# Mutations in a minibinder directed at Cgi121

The target was the KEOPS complex subunit Cgi121 from Methanogenium.

Target sequence: MNNVAGPLMPTHAILFANAEISDIQEFLSAVHATADRIDAHIICINADRVAGRLHLDAALAHACRTWFTDKNPVARSFEMELLLWVAASRQTSVAAKFGAQKGKMPLWVVIVPAVENAADEIARIPGITLPPAPPAGTEPICAEKRSRLMQDFSITETELATIGTQRLPELIAERVALSAVYR

Starting binder sequence: SRRRRRRRRELEEEEEELNREFDELHREYAASKRDGDRERTERFIRRYAELLERLRELEKRKARQ

All complexes described here were computed models, and all binding outcomes were predictions rather than measurements.

## 1. p.Ile45Phe

Ile45, in the binder's second helix, lay against target Leu28, Ser29 and His32. Of the starting design, which served as the first reference, and the p.Ile45Phe variant, the reference was the better predicted binder. Phenylalanine reached the same residues, but binder Ala49 and Leu52 lost target Ile24, and binder Arg56 lost target Lys102. The larger ring probably nudged the helix away.

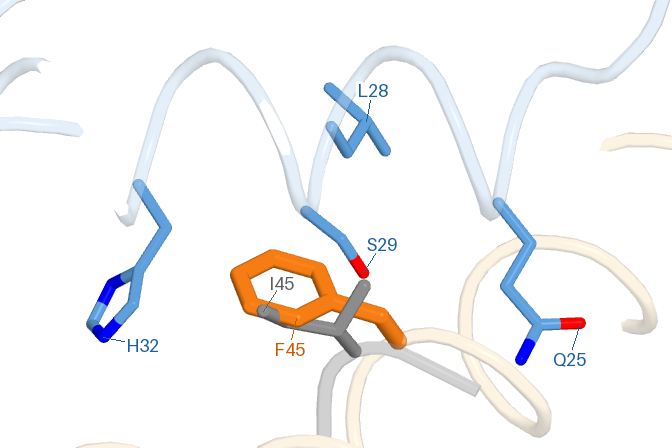
Binder p.Ile45Phe with target Gln25, Leu28, Ser29 and His32, showing the old side chain in gray, the new in orange and target residues in blue. Each close-up shows one of several predicted models, with close polar atoms joined by dashes; some don't hold up in repeat predictions, and the text doesn't count them.

## 2. p.Arg27Leu, p.Lys33Asn and p.Ala49Val

Binder Arg27 rested against the like-charged target Arg76, Lys33 formed a salt bridge with target Glu79, and Ala49 touched target Ile24 and Gln25. This variant was predicted to bind far more weakly. It could not be placed reliably on the target. Loss of the salt bridge or crowding by the branched valine may have contributed.

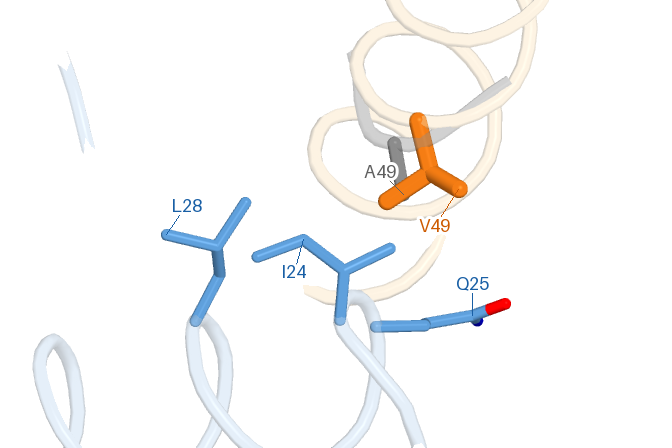
Binder p.Ala49Val with target Ile24, Gln25 and Leu28.

## 3. p.Ala49Asp

Here only binder Ala49, the small second-helix residue facing target Ile24 and Gln25, was changed. The prediction for p.Ala49Asp was much worse binding. Aspartate gained a hydrogen bond to Gln25, but binder Ile45, Leu52 and Leu55 lost target His32, Ile24 and Ala96, respectively. A larger, charged group beside a hydrophobic side chain probably cost more than the bond repaid.

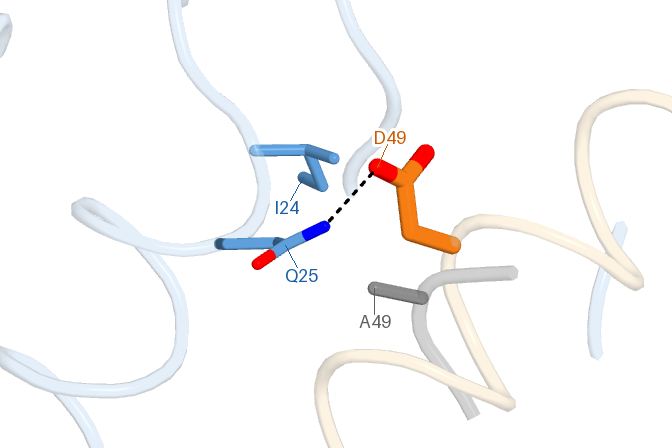
Binder p.Ala49Asp with target Ile24 and Gln25.

## 4. p.Glu15Leu, p.Ala49Leu and p.Leu55Met

Binder Glu15 paired with target Lys97, Ala49 met target Ile24 and Gln25, and Leu55 leaned on target Ala96 and Lys97. For predicted binding, the combination was very harmful. No dependable arrangement of the complex emerged. Leucine could not replace the charge at position 15 and may have overfilled position 49, although these effects were not separated.

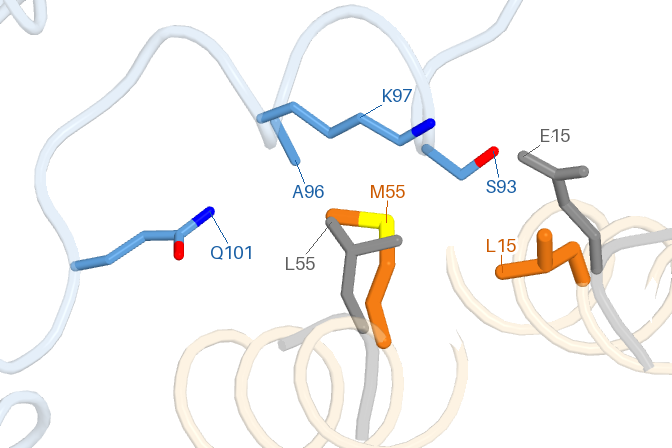
Binder p.Leu55Met and p.Glu15Leu, laid onto the reference pose, with target Ser93, Ala96, Lys97 and Gln101.

## 5. p.Arg27Tyr, p.Thr41Tyr and p.Arg46Leu

Binder Arg27, Thr41 and Arg46 contacted target Arg76, His32 and Gln25, respectively. The modelled interaction suffered severely. The variant's position on the target was uncertain, leaving no contacts to interpret. The bulky tyrosines may have been hard to accommodate.

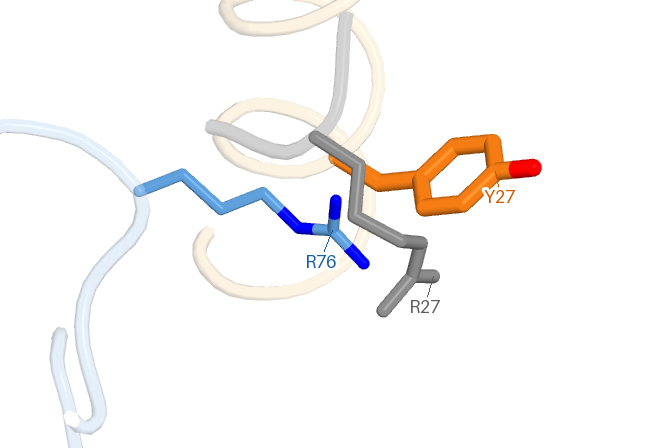
Binder p.Arg27Tyr with target Arg76.

## 6. p.Glu59Thr

Glu59, late in the binder's second helix, lay along target Lys97 and formed a salt bridge with it. With p.Glu59Thr, predicted binding was greatly diminished, and no convincing bound pose remained. Threonine is short, neutral and less suited to helices, so the result suggested that glutamate's reach and charge mattered here.

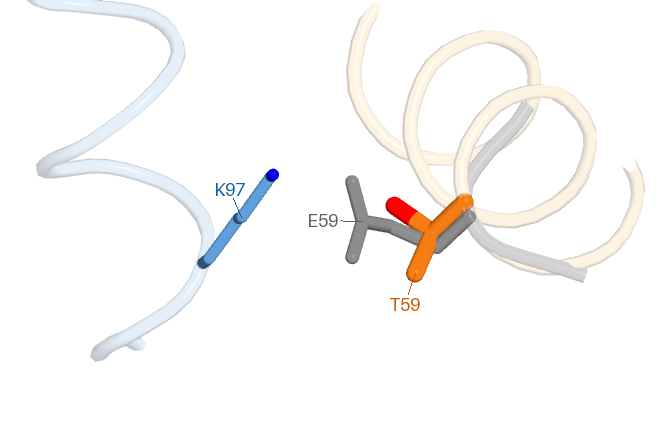
Binder p.Glu59Thr with target Lys97.

## 7. p.Asn19Gln, p.Leu55Tyr and p.Arg56Glu

Binder Asn19 hydrogen-bonded to the side chain and backbone of target Ser93, Leu55 touched target Ala96 and Lys97, and Arg56 touched target Lys102. Between reference and variant, the reference was by far the better predicted binder. Gln19 bonded to target Gln91 instead, Tyr55 shifted toward Ser93, and Glu56 only grazed the target. Binder Glu15 lost its salt bridge to Lys97, and Leu52 traded target Ile24 for Ala96. The mutations apparently unsettled this region together.

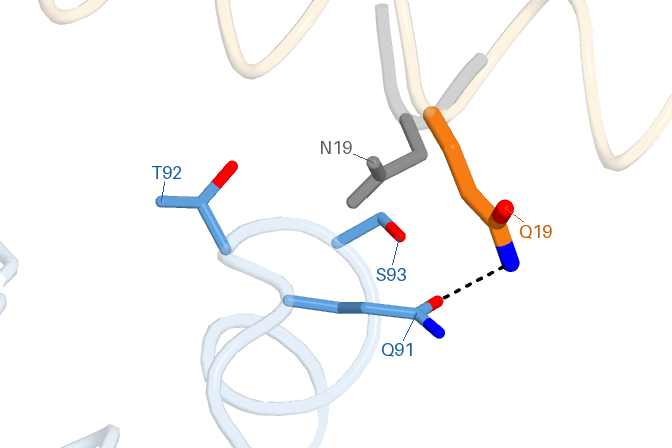
Binder p.Asn19Gln with target Gln91, Thr92 and Ser93.

## 8. p.Phe22Val

Phe22, in the binder's first helix, covered target Thr92, Ser93 and Ala96. The p.Phe22Val variant was expected to bind about as well as the reference and was not retained. Valine reached only Thr92, suggesting that the ring's wider coverage contributed little.

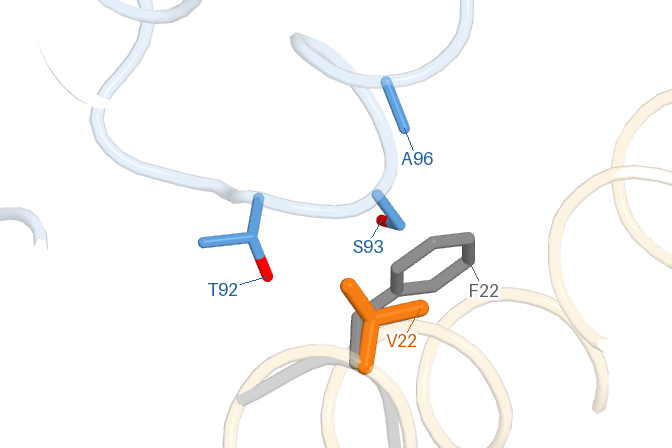
Binder p.Phe22Val with target Thr92, Ser93 and Ala96.

## 9. p.Asn19Glu

This mutation replaced the first-helix amide that hydrogen-bonded to target Ser93. In short, p.Asn19Glu was predicted to bind better, and it became the reference. Glu19 lay against target Gln91 and Ser93 without the former bonds, and binder Asp23 lost its bond to target Thr92. However, binder Leu52 gained target Ala96, and Arg56 bonded to the backbone of target Lys102. The contacts left the gain partly unexplained; added negative charge may have suited a target surface bearing Lys97 and Lys102.

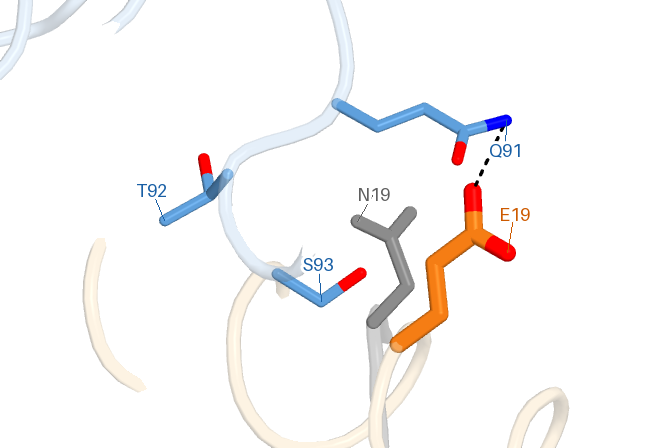
Binder p.Asn19Glu with target Gln91, Thr92 and Ser93.

## 10. p.Asp23Asn

In the new reference, binder Asp23 only brushed target Thr92. For predicted binding, p.Asp23Asn was inconsequential, and the reference stood. Asparagine hydrogen-bonded to Thr92, and binder Glu19 gained bonds to Thr92 and target Ser93. Binder Glu15, however, lost its salt bridge to target Lys97, so gains and losses may have cancelled.

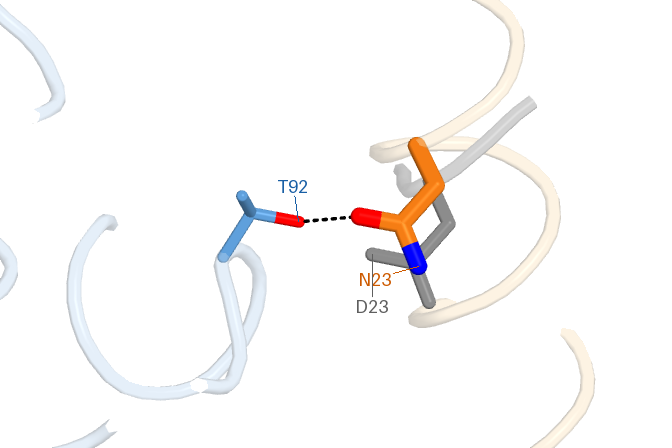
Binder p.Asp23Asn with target Thr92.

## 11. p.Thr41Met

Thr41, early in the binder's second helix, rested on target His32. The computed interaction suffered with p.Thr41Met. Methionine still touched His32, but binder Arg56 lost its bond to the backbone of target Lys102, while Asp23 regained its bond to target Thr92. The longer side chain may have tilted the helix.

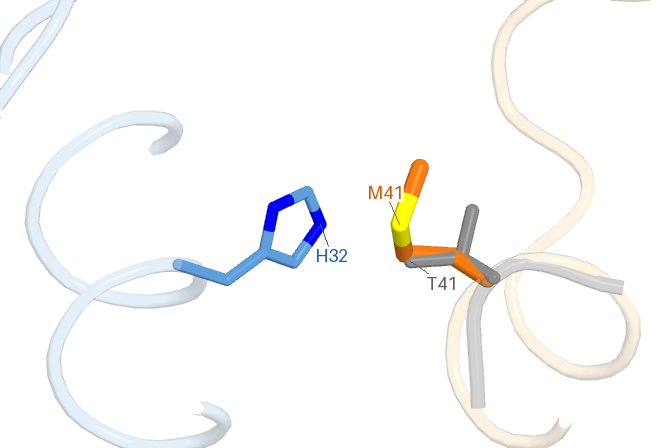
Binder p.Thr41Met with target His32.

## 12. p.Arg46Lys

Binder Arg46 lay against target Gln25. With p.Arg46Lys, predicted binding was preserved, and the reference was kept. Lysine made the same contact, as might be expected of another long, positive side chain. Binder Glu19 gained hydrogen bonds to target Ser93 without evident benefit.

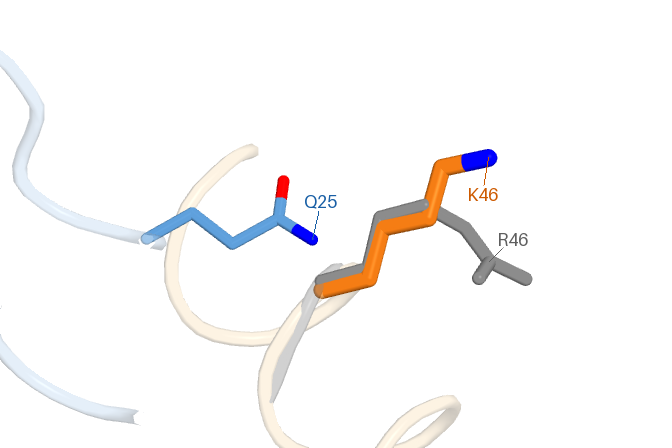
Binder p.Arg46Lys with target Gln25.

## 13. p.Leu18His, p.Arg46Gln and p.Ala49Glu

Binder Leu18 had no persistent target contact, Arg46 touched target Gln25, and Ala49 touched target Ile24 and Gln25. Of the two designs, the reference was predicted to be much the stronger binder. The variant found no trustworthy placement. Glu49 plausibly repeated the difficulty seen with aspartate, although the other mutations could also have been responsible.

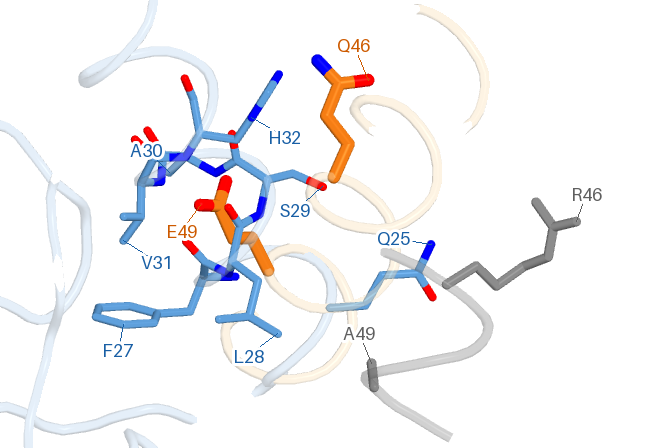
Binder p.Ala49Glu and p.Arg46Gln, laid onto the reference pose, with target Gln25, Phe27, Leu28, Ser29, Ala30, Val31 and His32.

## 14. p.Leu18Ala

Binder Leu18, in the first helix and without lasting contact with the target, was next changed alone. The p.Leu18Ala variant was predicted to bind far worse. Alanine likewise made no steady contact. Binder His26 lost target Thr92, Leu55 lost target Ala96, and Arg27 approached the like-charged target Arg76. Leucine may have braced the binder's helices against each other, supporting the interface indirectly.

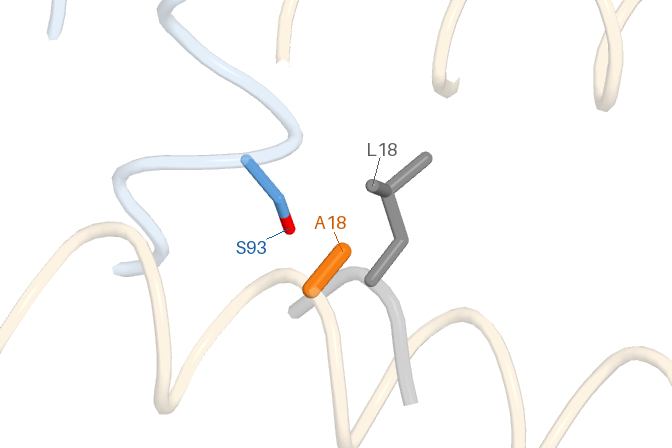
Binder p.Leu18Ala with target Ser93.

## 15. p.Thr41Tyr

This mutation placed an aromatic ring where binder Thr41 met target His32. The forecast for p.Thr41Tyr was much weaker binding. Tyrosine hydrogen-bonded to His32, but binder Ile45 lost that histidine, Tyr48 lost target Met80, and His26 lost target Thr92. As with methionine, extra bulk appeared to disturb the fit elsewhere.

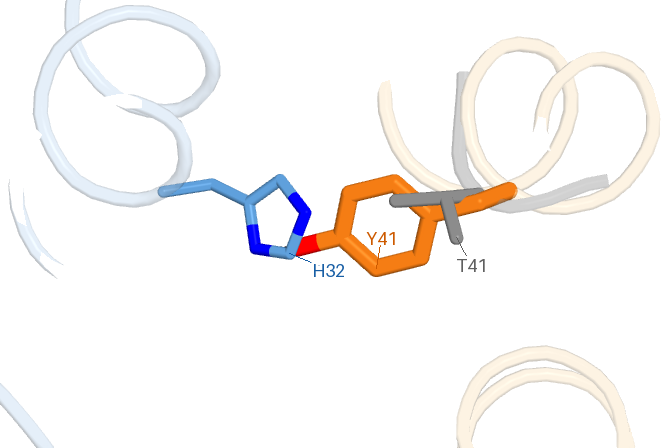
Binder p.Thr41Tyr with target His32.

## 16. p.Arg7Leu, p.Asp23Asn and p.Arg27Asp

In the binder's first helix, Arg7 had no regular target contact, Asp23 skimmed target Thr92, and Arg27 skimmed target Arg76. For predicted binding, the set was beneficial, and all three mutations passed into the new reference. Asp27 formed a salt bridge with Arg76, Asn23 bonded to Thr92, and binder Glu19 bonded to Thr92 and target Ser93; Leu7 stayed clear of the target. Because p.Asp23Asn alone had been neutral, the charge reversal at position 27 was a plausible contributor, but it was never tested by itself.

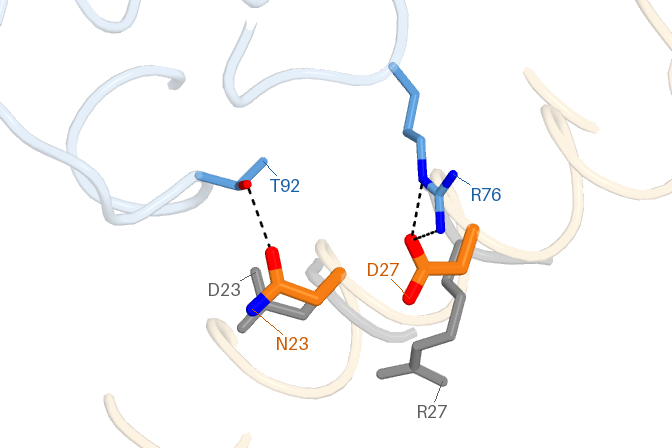
Binder p.Arg27Asp and p.Asp23Asn with target Arg76 and Thr92.

## 17. p.Glu13Arg, p.Arg38Pro and p.Arg46Lys

Binder Glu13 and Arg38 had no sustained target contacts, while Arg46 touched target Gln25. The predicted interaction was essentially unaffected, and the mutations were not adopted. Lys46 kept the Gln25 contact and the other new residues remained off the interface, which probably explained the tolerance, although binder Arg56 lost its bond to the backbone of target Lys102.

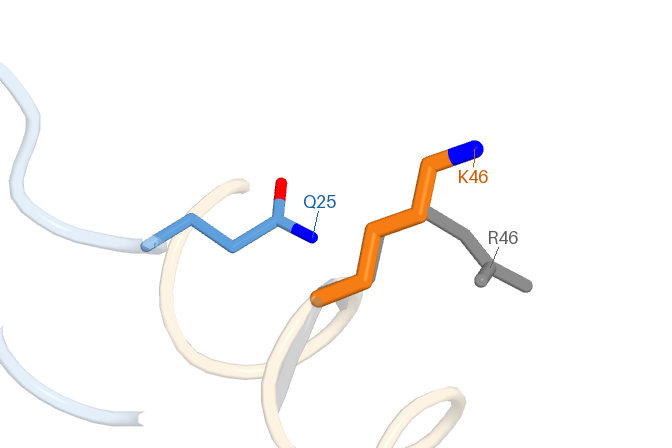
Binder p.Arg46Lys with target Gln25.

## The resulting design

The best design was variant 16, carrying p.Arg7Leu, p.Asn19Glu, p.Asp23Asn and p.Arg27Asp. It was predicted to bind far better than the starting design, and its interface was modelled with confidence.

Final binder sequence: SRRRRRLRRELEEEEEELEREFNELHDEYAASKRDGDRERTERFIRRYAELLERLRELEKRKARQ

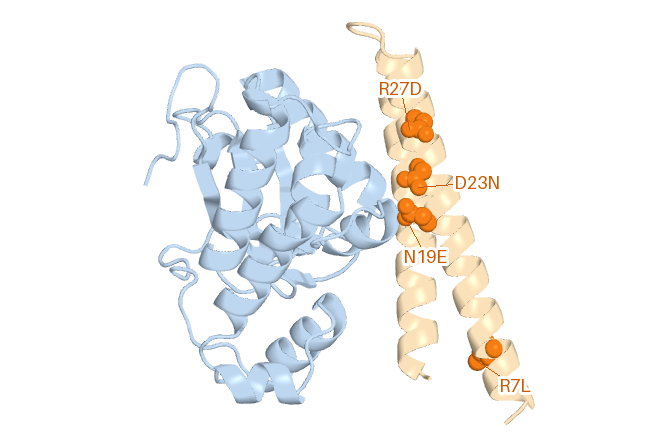
The whole final complex, with the target in pale blue, the binder in pale orange and side chains that differ from the start as orange spheres.

## What the predictions favored

The predictions favored acidic binder residues opposite the target's basic ones. Glu59 paired with target Lys97 and, in the final design, Arg49, while Glu15 also met Lys97 and Asp27 met target Arg76. Of these binder residues, only Glu59 was tested alone. Beside target Gln91, Thr92 and Ser93, glutamate was preferred to asparagine at binder position 19, while position 23 accepted aspartate or asparagine.

Along the target helix running from Ile24 to His32, the models favored modest side chains: alanine at binder position 49, isoleucine at 45 and threonine at 41. Binder Tyr48, Leu52 and Leu55 extended the hydrophobic packing across target Ile24, Leu28, Met80 and Ala96. Binder position 22 tolerated valine, and position 46 tolerated lysine.

The changes to avoid, by these predictions, were added bulk at binder positions 41, 45 and 49, charge at 49, loss of Glu59, and shortening of Leu18 despite its lack of steady target contact. A new hydrogen bond did not rescue a variant whose surrounding packing had loosened.